Designing a minibinder against an actinomycete DUF952 protein

An arginine stands in a loop of the target, a DUF952 domain-containing protein from Actinomycetes, offering a binder both a positive charge and a long hydrocarbon stalk to lean against. The site also includes two more arginines, several acidic loop residues and a helical patch of threonine and isoleucine. The binder is a helical protein of 81 residues. All structures and effects on binding described here come from computation rather than experiment.

Target sequence: MIYHLAEPADWEQAHDSGAYDSSTRGIRLEQQGFIHACKDHDQLKRVAQTIYADKPQLLLLTMDEEKLEAAGLEVRYEPGDSRDPNSEVFPHIYGGAIPLDLIECERYQA

Starting binder sequence: SRRERREILRELLELLREIDALREAAPYRDPEEVLEALREIRRRVRREKRRVGESDEDLSIFLGYLNNIIDHIRRRYVDNR

Predicted structure:
């Protein structure tokens, strides 16, 4: 399982299109080239406490890597800082928007 | 210190808001003006990185995110011109 923090508006937009395409804080998949994710709950909590420290309401999206791969998406584990190859590694989801039936959604509880 | 860490986090959030504003304005500005704004923001990010050091893994995540956004804006609105 890998995880993603979503803003509610981006999740609602995904229902209109049938697929989720937000990466982080309003940056879209087409701009970033991938959707950012977290490998575990510890990594997710640290992202919530930093990058989303000013956001009071977030959604937790949970995805199965094997099901993503079976659907033709690719999960790559890459450094989180593009300027530092030794930075902490995060899963990045390549290949397109994520169909909603591959995503479990719930409220994020810190 | 805990107080210093909180101050750095506040300053990184302020930088993020400035970057968000620049990203929204970038399509409508001269690429040279966007580039100069990005250079100023990157100088501030490097200054905060020196304050964080290597021991704070959580703030290092935030700094990496800021670097990625700066690079994205440069590629899309400066280099792609």
């Amino acid at each position: 399982m890998i995880y993603h923090l979503a803003e509610p508006a981006d999740w609602e937009q995904a229902h209109d299109s049938g697929a989720y395409d937000s990466s982080t804080r309003g940056i879209r998949l087409e701009q970033q080239g991938f959707i950012h994710a977290c490998k575990d709950h510890d990594q997710l909590k640290r992202v919530a406490q930093t990058i989303y420290a000013d956001k009071p309401q977030l959604l937790l999206l949970t995805m199965d890597e094997e099901k993503l791969e079976a659907a033709g998406l690719e999960v790559r584990y890459e450094p989180g800082d593009s300027r530092d190859p030794n930075s902490e590694v995060f899963p990045h989801i390549y290949g397109g928007a994520i169909p909603l039936d591959l995503i479990e959604c719930e409220r994020y509880q810190a | 210190s805990r107080r210093e860490r909180r101050e750095i986090l506040r300053e990184l959030l302020e930088l993020l808001r400035e970057i968000d504003a620049l990203r929204e304005a970038a399509p409508y500005r001269d690429p040279e003006e966007v580039l100069e704004a990005l250079r100023e923001i990157r100088r501030r990010v490097r200054r905060e990185k020196r304050r964080v050091g290597e021991s704070d893994e959580d703030l290092s995540i935030f700094l990496g995110y800021l670097n990625n956004i700066i690079d994205h804006i440069r590629r899309r609105y400066v280099d792609n011109r």

The loop arginine is the target's Arg25, and the binder meets it with Leu16 from helix 1 and Tyr65 from helix 3. Each variant alters the binder and is compared with the parent sequence, meaning the best design up to that point.

Changing isoleucine 61 to aspartate and asparagine 68 to serine greatly reduces predicted binding. In the parent's helix 3, Ile61 rests against the target's Arg46 and Phe90, while Asn68 hydrogen bonds to its Gly80 and Ser82. The variant cannot be placed on the target with confidence. Burying a charge and shortening a hydrogen-bonding side chain could each be costly, but their effects cannot be separated.

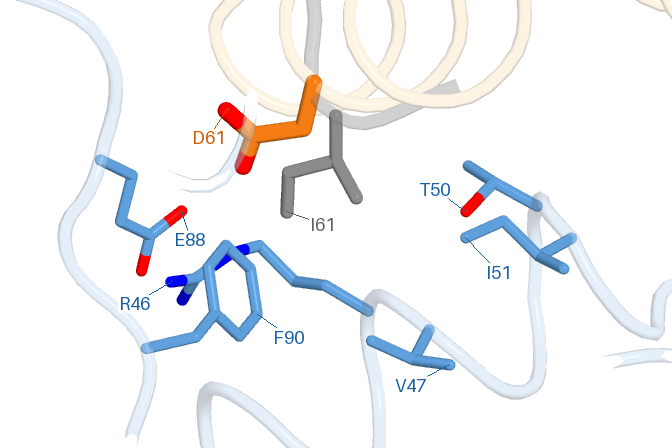
Isoleucine 61 to aspartate, with the old side chain in gray, the new one in orange and target residues, including Arg46, Ile51 and Phe90, in blue. Each close-up shows one of several predicted models, with close polar atoms joined by dashes; the description keeps to bonds found in a majority of the models.

With leucine 16 changed to phenylalanine, predicted binding is improved. Leucine lies against the target's Arg25, and the ring keeps that contact while reaching Thr50 and Ile51. The binder's Ile61 also gains contact with that isoleucine, and Tyr65 shifts its hydrogen bond from the target's Thr24 to the Arg25 backbone. Broader nonpolar packing may explain the gain in this setting. This becomes the parent sequence.

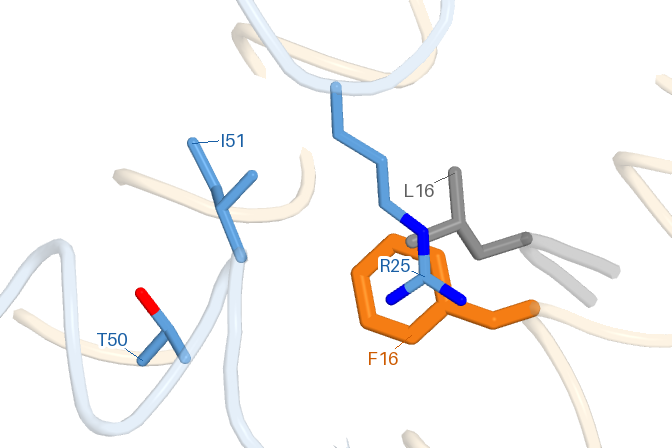
Leucine 16 to phenylalanine beside the target's Arg25, Thr50 and Ile51.

Arginine 23 to lysine leaves predicted binding essentially unchanged. In this parent the helix 1 arginine only grazes the target's Gly26, and lysine similarly brushes Arg25 and Gly26. One long, positive side chain seems as suitable as the other, and the parent stays.

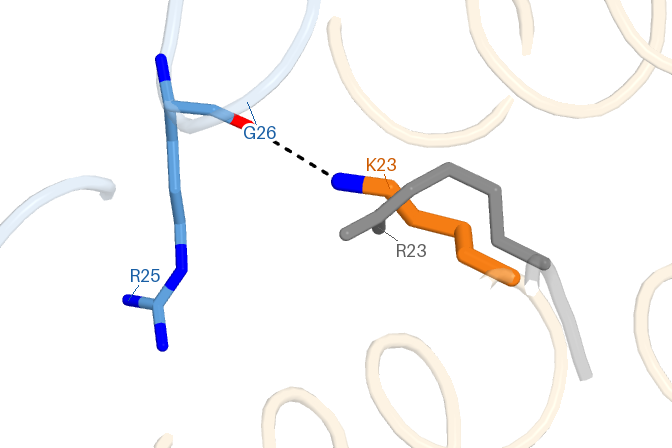
Arginine 23 to lysine near the target's Arg25 and Gly26.

Changing aspartate 20 to leucine also leaves predicted binding about the same. Helix 1 gives up a salt bridge to the target's Arg25, which leucine hardly reaches. A new bridge between the binder's Lys49 and the target's Asp84 may compensate, or the original may be worth little because water competes for charged groups. Asp20 is retained.

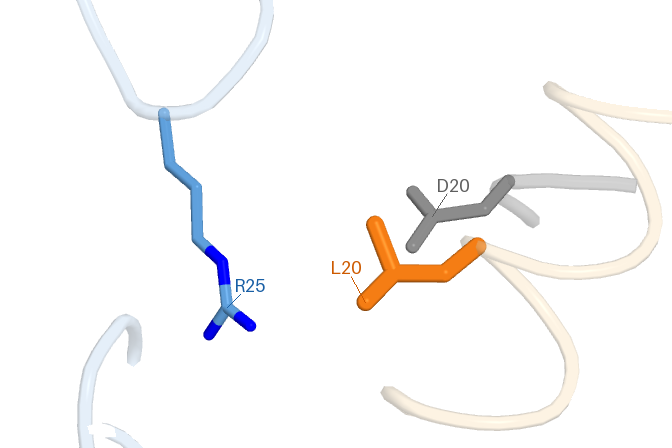
Aspartate 20 to leucine next to the target's Arg25.

When leucine 12 is changed to phenylalanine and histidine 72 to valine, predicted binding is greatly improved. At position 12, both side chains just skim the target's Thr50. In helix 3, His72 hydrogen bonds to and rests on the target's Gln31, whereas valine fits against Ile27, Gln31 and Gln32. A compact nonpolar group plausibly suits the isoleucine and the glutamines' carbon atoms, though neither change is tested alone. Both enter the parent sequence.

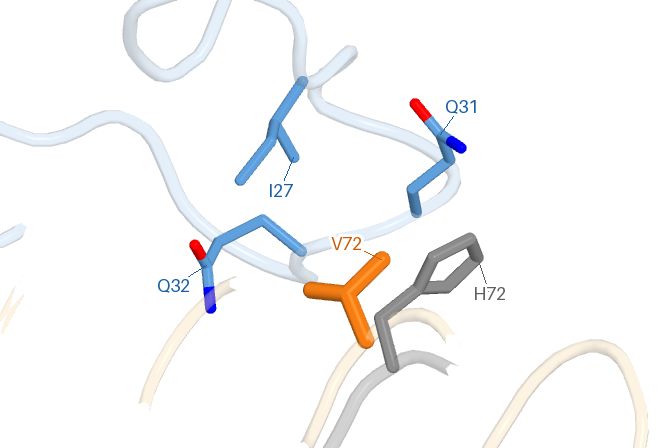
Histidine 72 to valine among the target's Ile27, Gln31 and Gln32.

Leucine 63 to methionine makes no appreciable difference to predicted binding. Both residues sit on helix 3 at the fringe of the target's Asp81, whose charge presumably offers little to either nonpolar side chain. The parent keeps leucine.

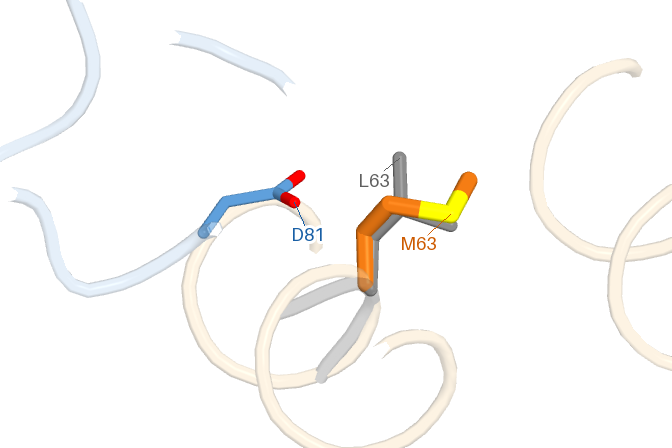
Leucine 63 to methionine near the target's Asp81.

Changing phenylalanine 16 to leucine improves predicted binding, and this return to the original residue is carried forward. Leucine keeps the ring's contacts with the target's Arg25 and Ile51 but loses Thr50, so the contacts alone do not explain the gain. The binder now has Phe12 one helical turn away, as well as Val72, and the best size at position 16 may depend on that background.

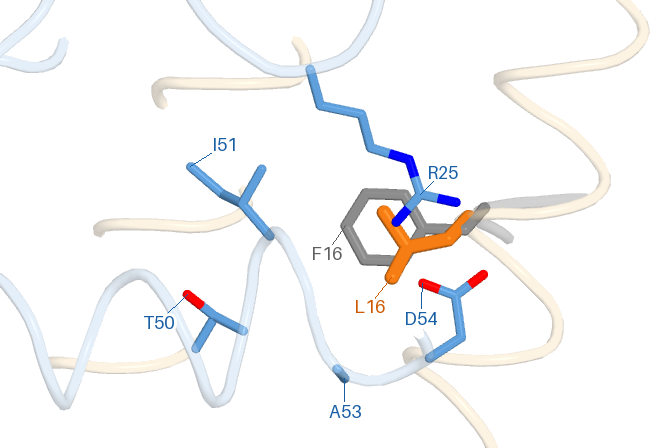
Phenylalanine 16 to leucine, with the target's Arg25, Thr50, Ile51, Ala53 and Asp54.

For arginine 42 to methionine, predicted binding is greatly reduced. Arg42, in helix 2, sits close to the target's Arg83, a pairing that looks repulsive. Methionine removes the charge and scarcely meets Arg83, but the whole binder shifts, and its Leu13 loses contact with the target's Asp54. Arg42 may help maintain the binding position in a way its direct contacts do not reveal, and it stays.

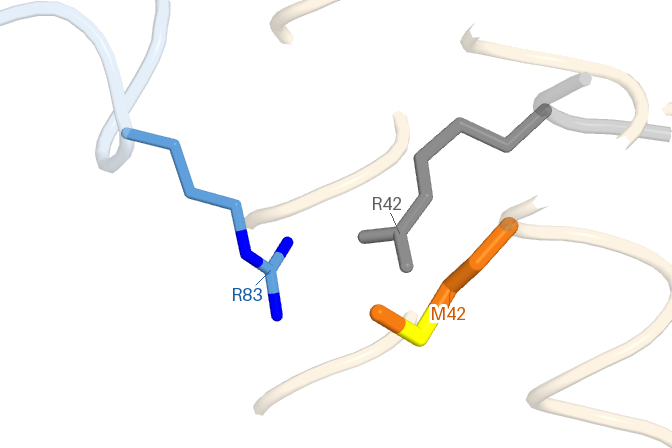
Arginine 42 to methionine opposite the target's Arg83.

Isoleucine 69 to leucine sharply reduces predicted binding. Either residue on helix 3 presses against the target's Ile27, yet with leucine the binder's Phe12 loses the target's Thr50, and Leu16 loses its Ile51. The two side chains differ only in branching, so shape here probably influences how the helices sit together on the target. The parent keeps Ile69.

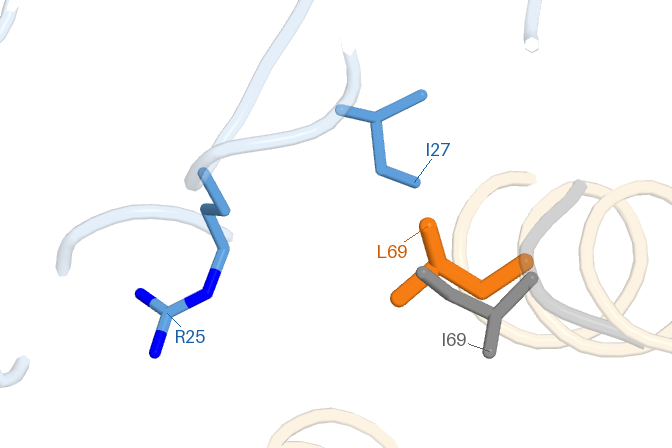
Isoleucine 69 to leucine beside the target's Arg25 and Ile27.

After arginine 76 is changed to glutamate, predicted binding is effectively unchanged. Near the end of helix 3, arginine only brushes the target's Glu30 and Gln31, while glutamate hydrogen bonds to Gln31. Meanwhile the binder's Arg23 and Asp71 lose hydrogen bonds to the target's Gly26 and Ser82, perhaps cancelling any benefit. The change is not kept.

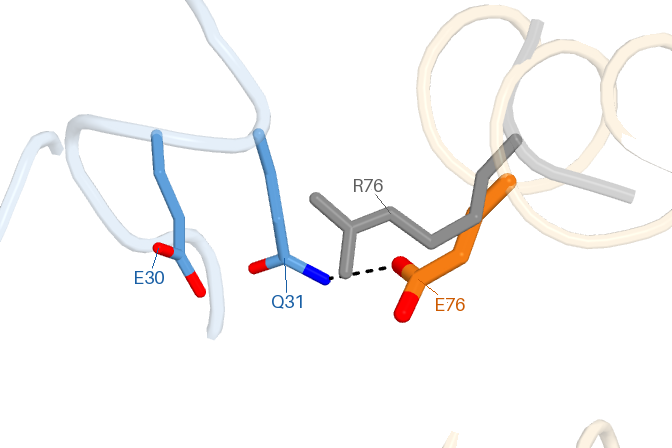
Arginine 76 to glutamate near the target's Glu30 and Gln31.

Arginine 42 to glutamate reduces predicted binding. An opposite charge might be expected to attract the target's Arg83, but glutamate makes only glancing contact and forms no salt bridge. The binder's Val72 also slips off the target's Ile27. As with methionine, removing the apparent repulsion seems to cost more than it saves, so Arg42 remains.

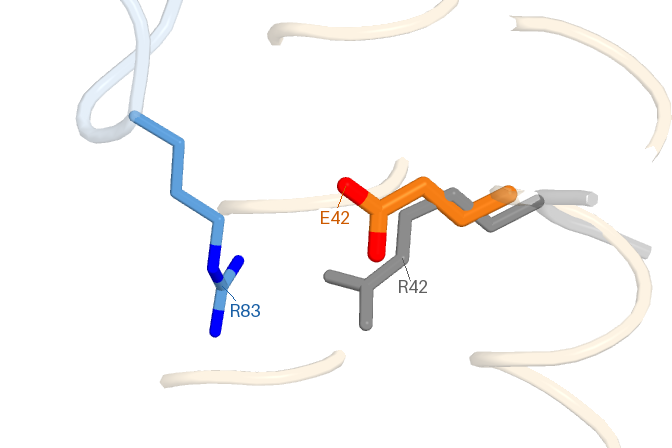
Arginine 42 to glutamate opposite the target's Arg83.

With leucine 16 changed to aspartate, predicted binding is reduced. Leucine nestles against the target's Arg25 and Ile51. Aspartate still meets Ile51 and adds a salt bridge to Arg25 and a hydrogen bond to the Ala53 backbone, but it lies near the negative Asp54. The binder's Tyr65 also loses its hydrogen bond to the Arg25 backbone. The new polar contacts probably cannot repay the cost of placing a charge in this packed spot, and leucine stays.

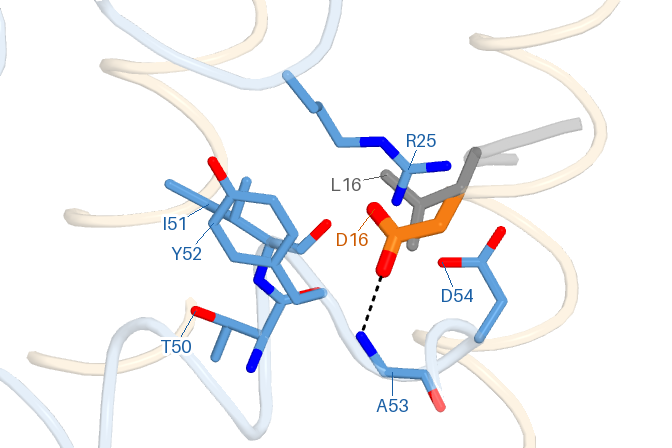
Leucine 16 to aspartate among the target's Arg25, Ile51, Ala53 and Asp54.

Together, arginine 42 to tyrosine and tyrosine 65 to asparagine greatly reduce predicted binding. Tyr42 leaves the target's Arg83 and just grazes Asp81. Tyr65 spans the target's Thr24, Arg25 and Ile51 and hydrogen bonds to the Arg25 backbone, whereas the smaller asparagine holds only Ile51. Losing the ring looks costly, but replacing Arg42 is harmful in other variants, so either change could account for the drop. Neither is kept.

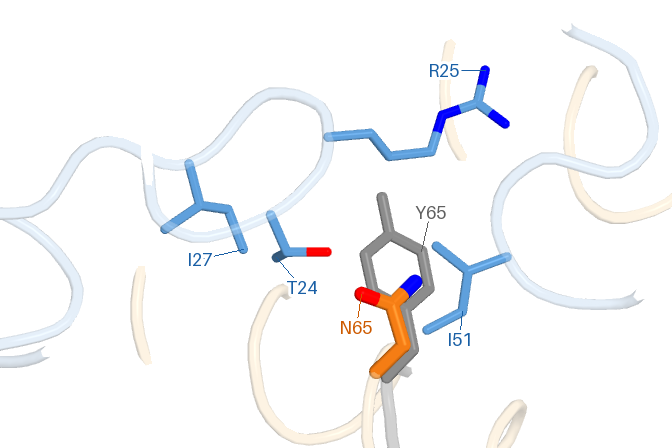
Tyrosine 65 to asparagine, with the target's Thr24, Arg25, Ile27 and Ile51.

Arginine 23 to glutamine leaves predicted binding much as it is. Arginine now rests on the target's Gly26 and hydrogen bonds to its backbone, and glutamine preserves the bond without the packing. Taken with the lysine variant, this suggests that the position accepts long polar side chains, charged or not. The parent stands.

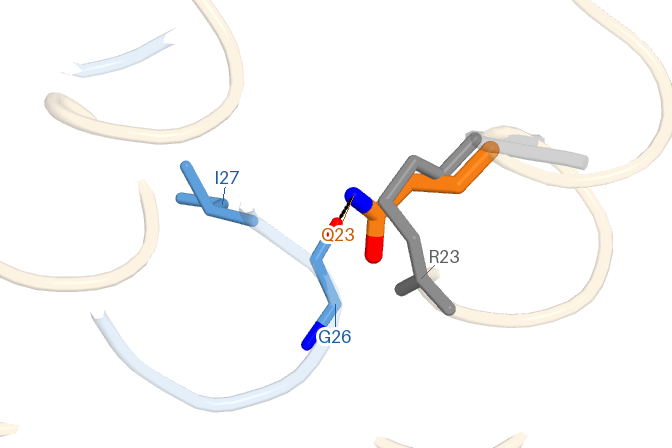
Arginine 23 to glutamine near the target's Gly26 and Ile27.

Combining leucine 13 to glutamine with arginine 75 to glutamate leaves predicted binding roughly unchanged. In helix 1, glutamine keeps leucine's contacts with the target's Ala53 and Asp54 and adds a hydrogen bond to the Ala53 backbone. In helix 3, Glu75 gives up arginine's bond to the target's Gln31 backbone. The effects may be small or may offset each other, and neither change is adopted.

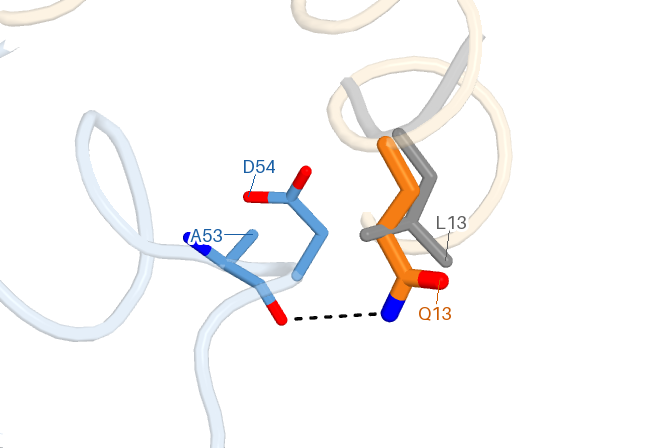
Leucine 13 to glutamine against the target's Ala53 and Asp54.

Changing glutamate 11 to leucine and arginine 17 to proline improves predicted binding. Position 11 has no lasting contact with the target before or after. Arg17 has none in this parent either, and proline only skims the target's Asp54, but the binder's Leu16 now packs against that aspartate. Proline tends to bend helices and might reposition helix 1, although the gain cannot be assigned to either change. Both join the parent sequence.

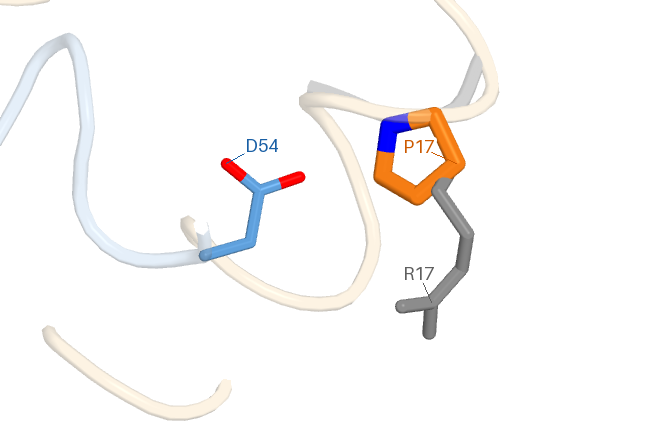
Arginine 17 to proline near the target's Asp54.

With phenylalanine 12 changed to alanine and asparagine 67 to phenylalanine, predicted binding is greatly reduced. Phe12 lies against the target's Thr50, which alanine hardly reaches. In helix 3, Asn67 hydrogen bonds to the target's Asp81 and nestles against it and Arg83, while phenylalanine merely brushes Arg83. The ring cannot supply that hydrogen bond and probably suits the charged loop poorly, but lost bulk at position 12 may also contribute. The parent is retained.

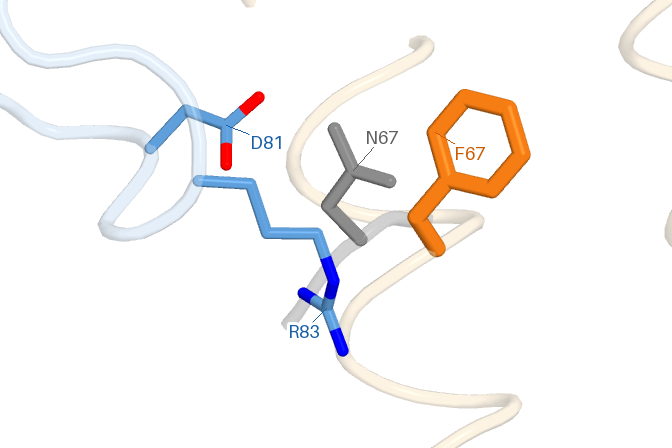
Asparagine 67 to phenylalanine by the target's Asp81 and Arg83.

Phenylalanine 12 to glutamine, paired with arginine 76 to histidine, leaves predicted binding about level. Glutamine rests on the target's Thr50 as the ring does, and histidine loses only arginine's faint contact with the target's Gln31. Position 12 therefore seems not to require an aromatic ring. Neither change is carried forward.

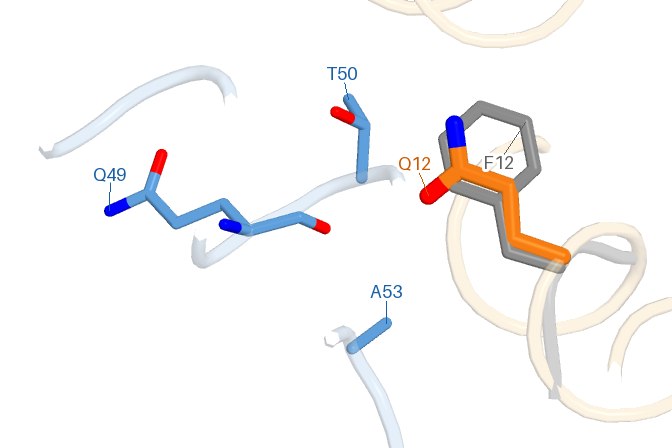
Phenylalanine 12 to glutamine, with the target's Gln49, Thr50 and Ala53.

For leucine 9 to isoleucine, predicted binding is essentially unchanged. Leucine, early in helix 1, grazes the target's Gln49 and Ala53, and isoleucine grazes only Gln49. Branching probably matters little at the edge of the interface, and Leu9 stays.

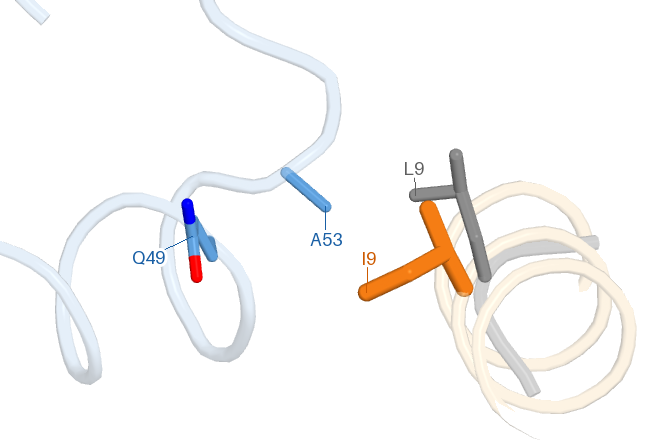
Leucine 9 to isoleucine near the target's Gln49 and Ala53.

The best design overall differs from the start by glutamate 11 to leucine, leucine 12 to phenylalanine, arginine 17 to proline and histidine 72 to valine. Its predicted binding is greatly improved over the start, and its interface is modelled with confidence.

Final binder sequence: SRRERREILRLFLELLPEIDALREAAPYRDPEEVLEALREIRRRVRREKRRVGESDEDLSIFLGYLNNIIDVIRRRYVDNR

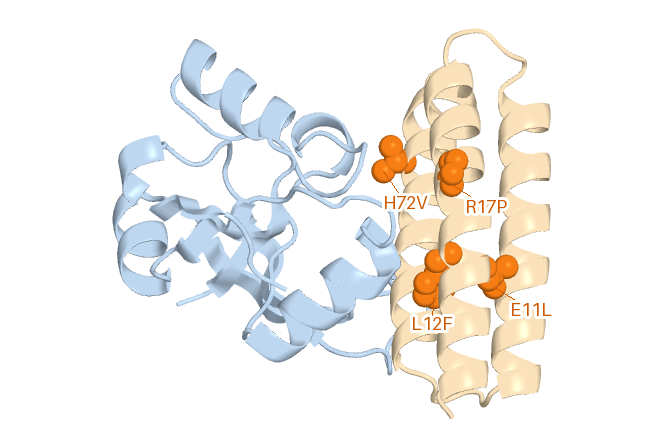
The whole final complex, with the target in pale blue, the binder in pale orange and the side chains that differ from the start as orange spheres.

The predictions favor a binder that covers the target's Arg25, Ile27 and Ile51 with well-fitted, largely nonpolar side chains. Position 16 suits a hydrophobic residue, leucine once Phe12 and Val72 are present, and position 69 prefers isoleucine to leucine. Ile61, Tyr65 and Val72 complete this surface, though each is tested only alongside another change, as are Leu11 and Pro17. The target's loop from Asp81 to Arg83 appears to want polar partners such as Asn67 and Asp71, with Arg42 kept despite the neighboring positive charge. The binder's Asn68 adds hydrogen bonds to the target's Gln32 and His36.

Positions 9, 20, 23, 63 and 76 tolerate the replacements tried, and position 12 appears to accept glutamine. The predictions argue against aspartate at position 16 and against replacing Arg42, and less directly against a charge at 61, a small residue at 65 or a ring at 67. On this target, they favor preserving the packed fit over trading it for an extra salt bridge or hydrogen bond.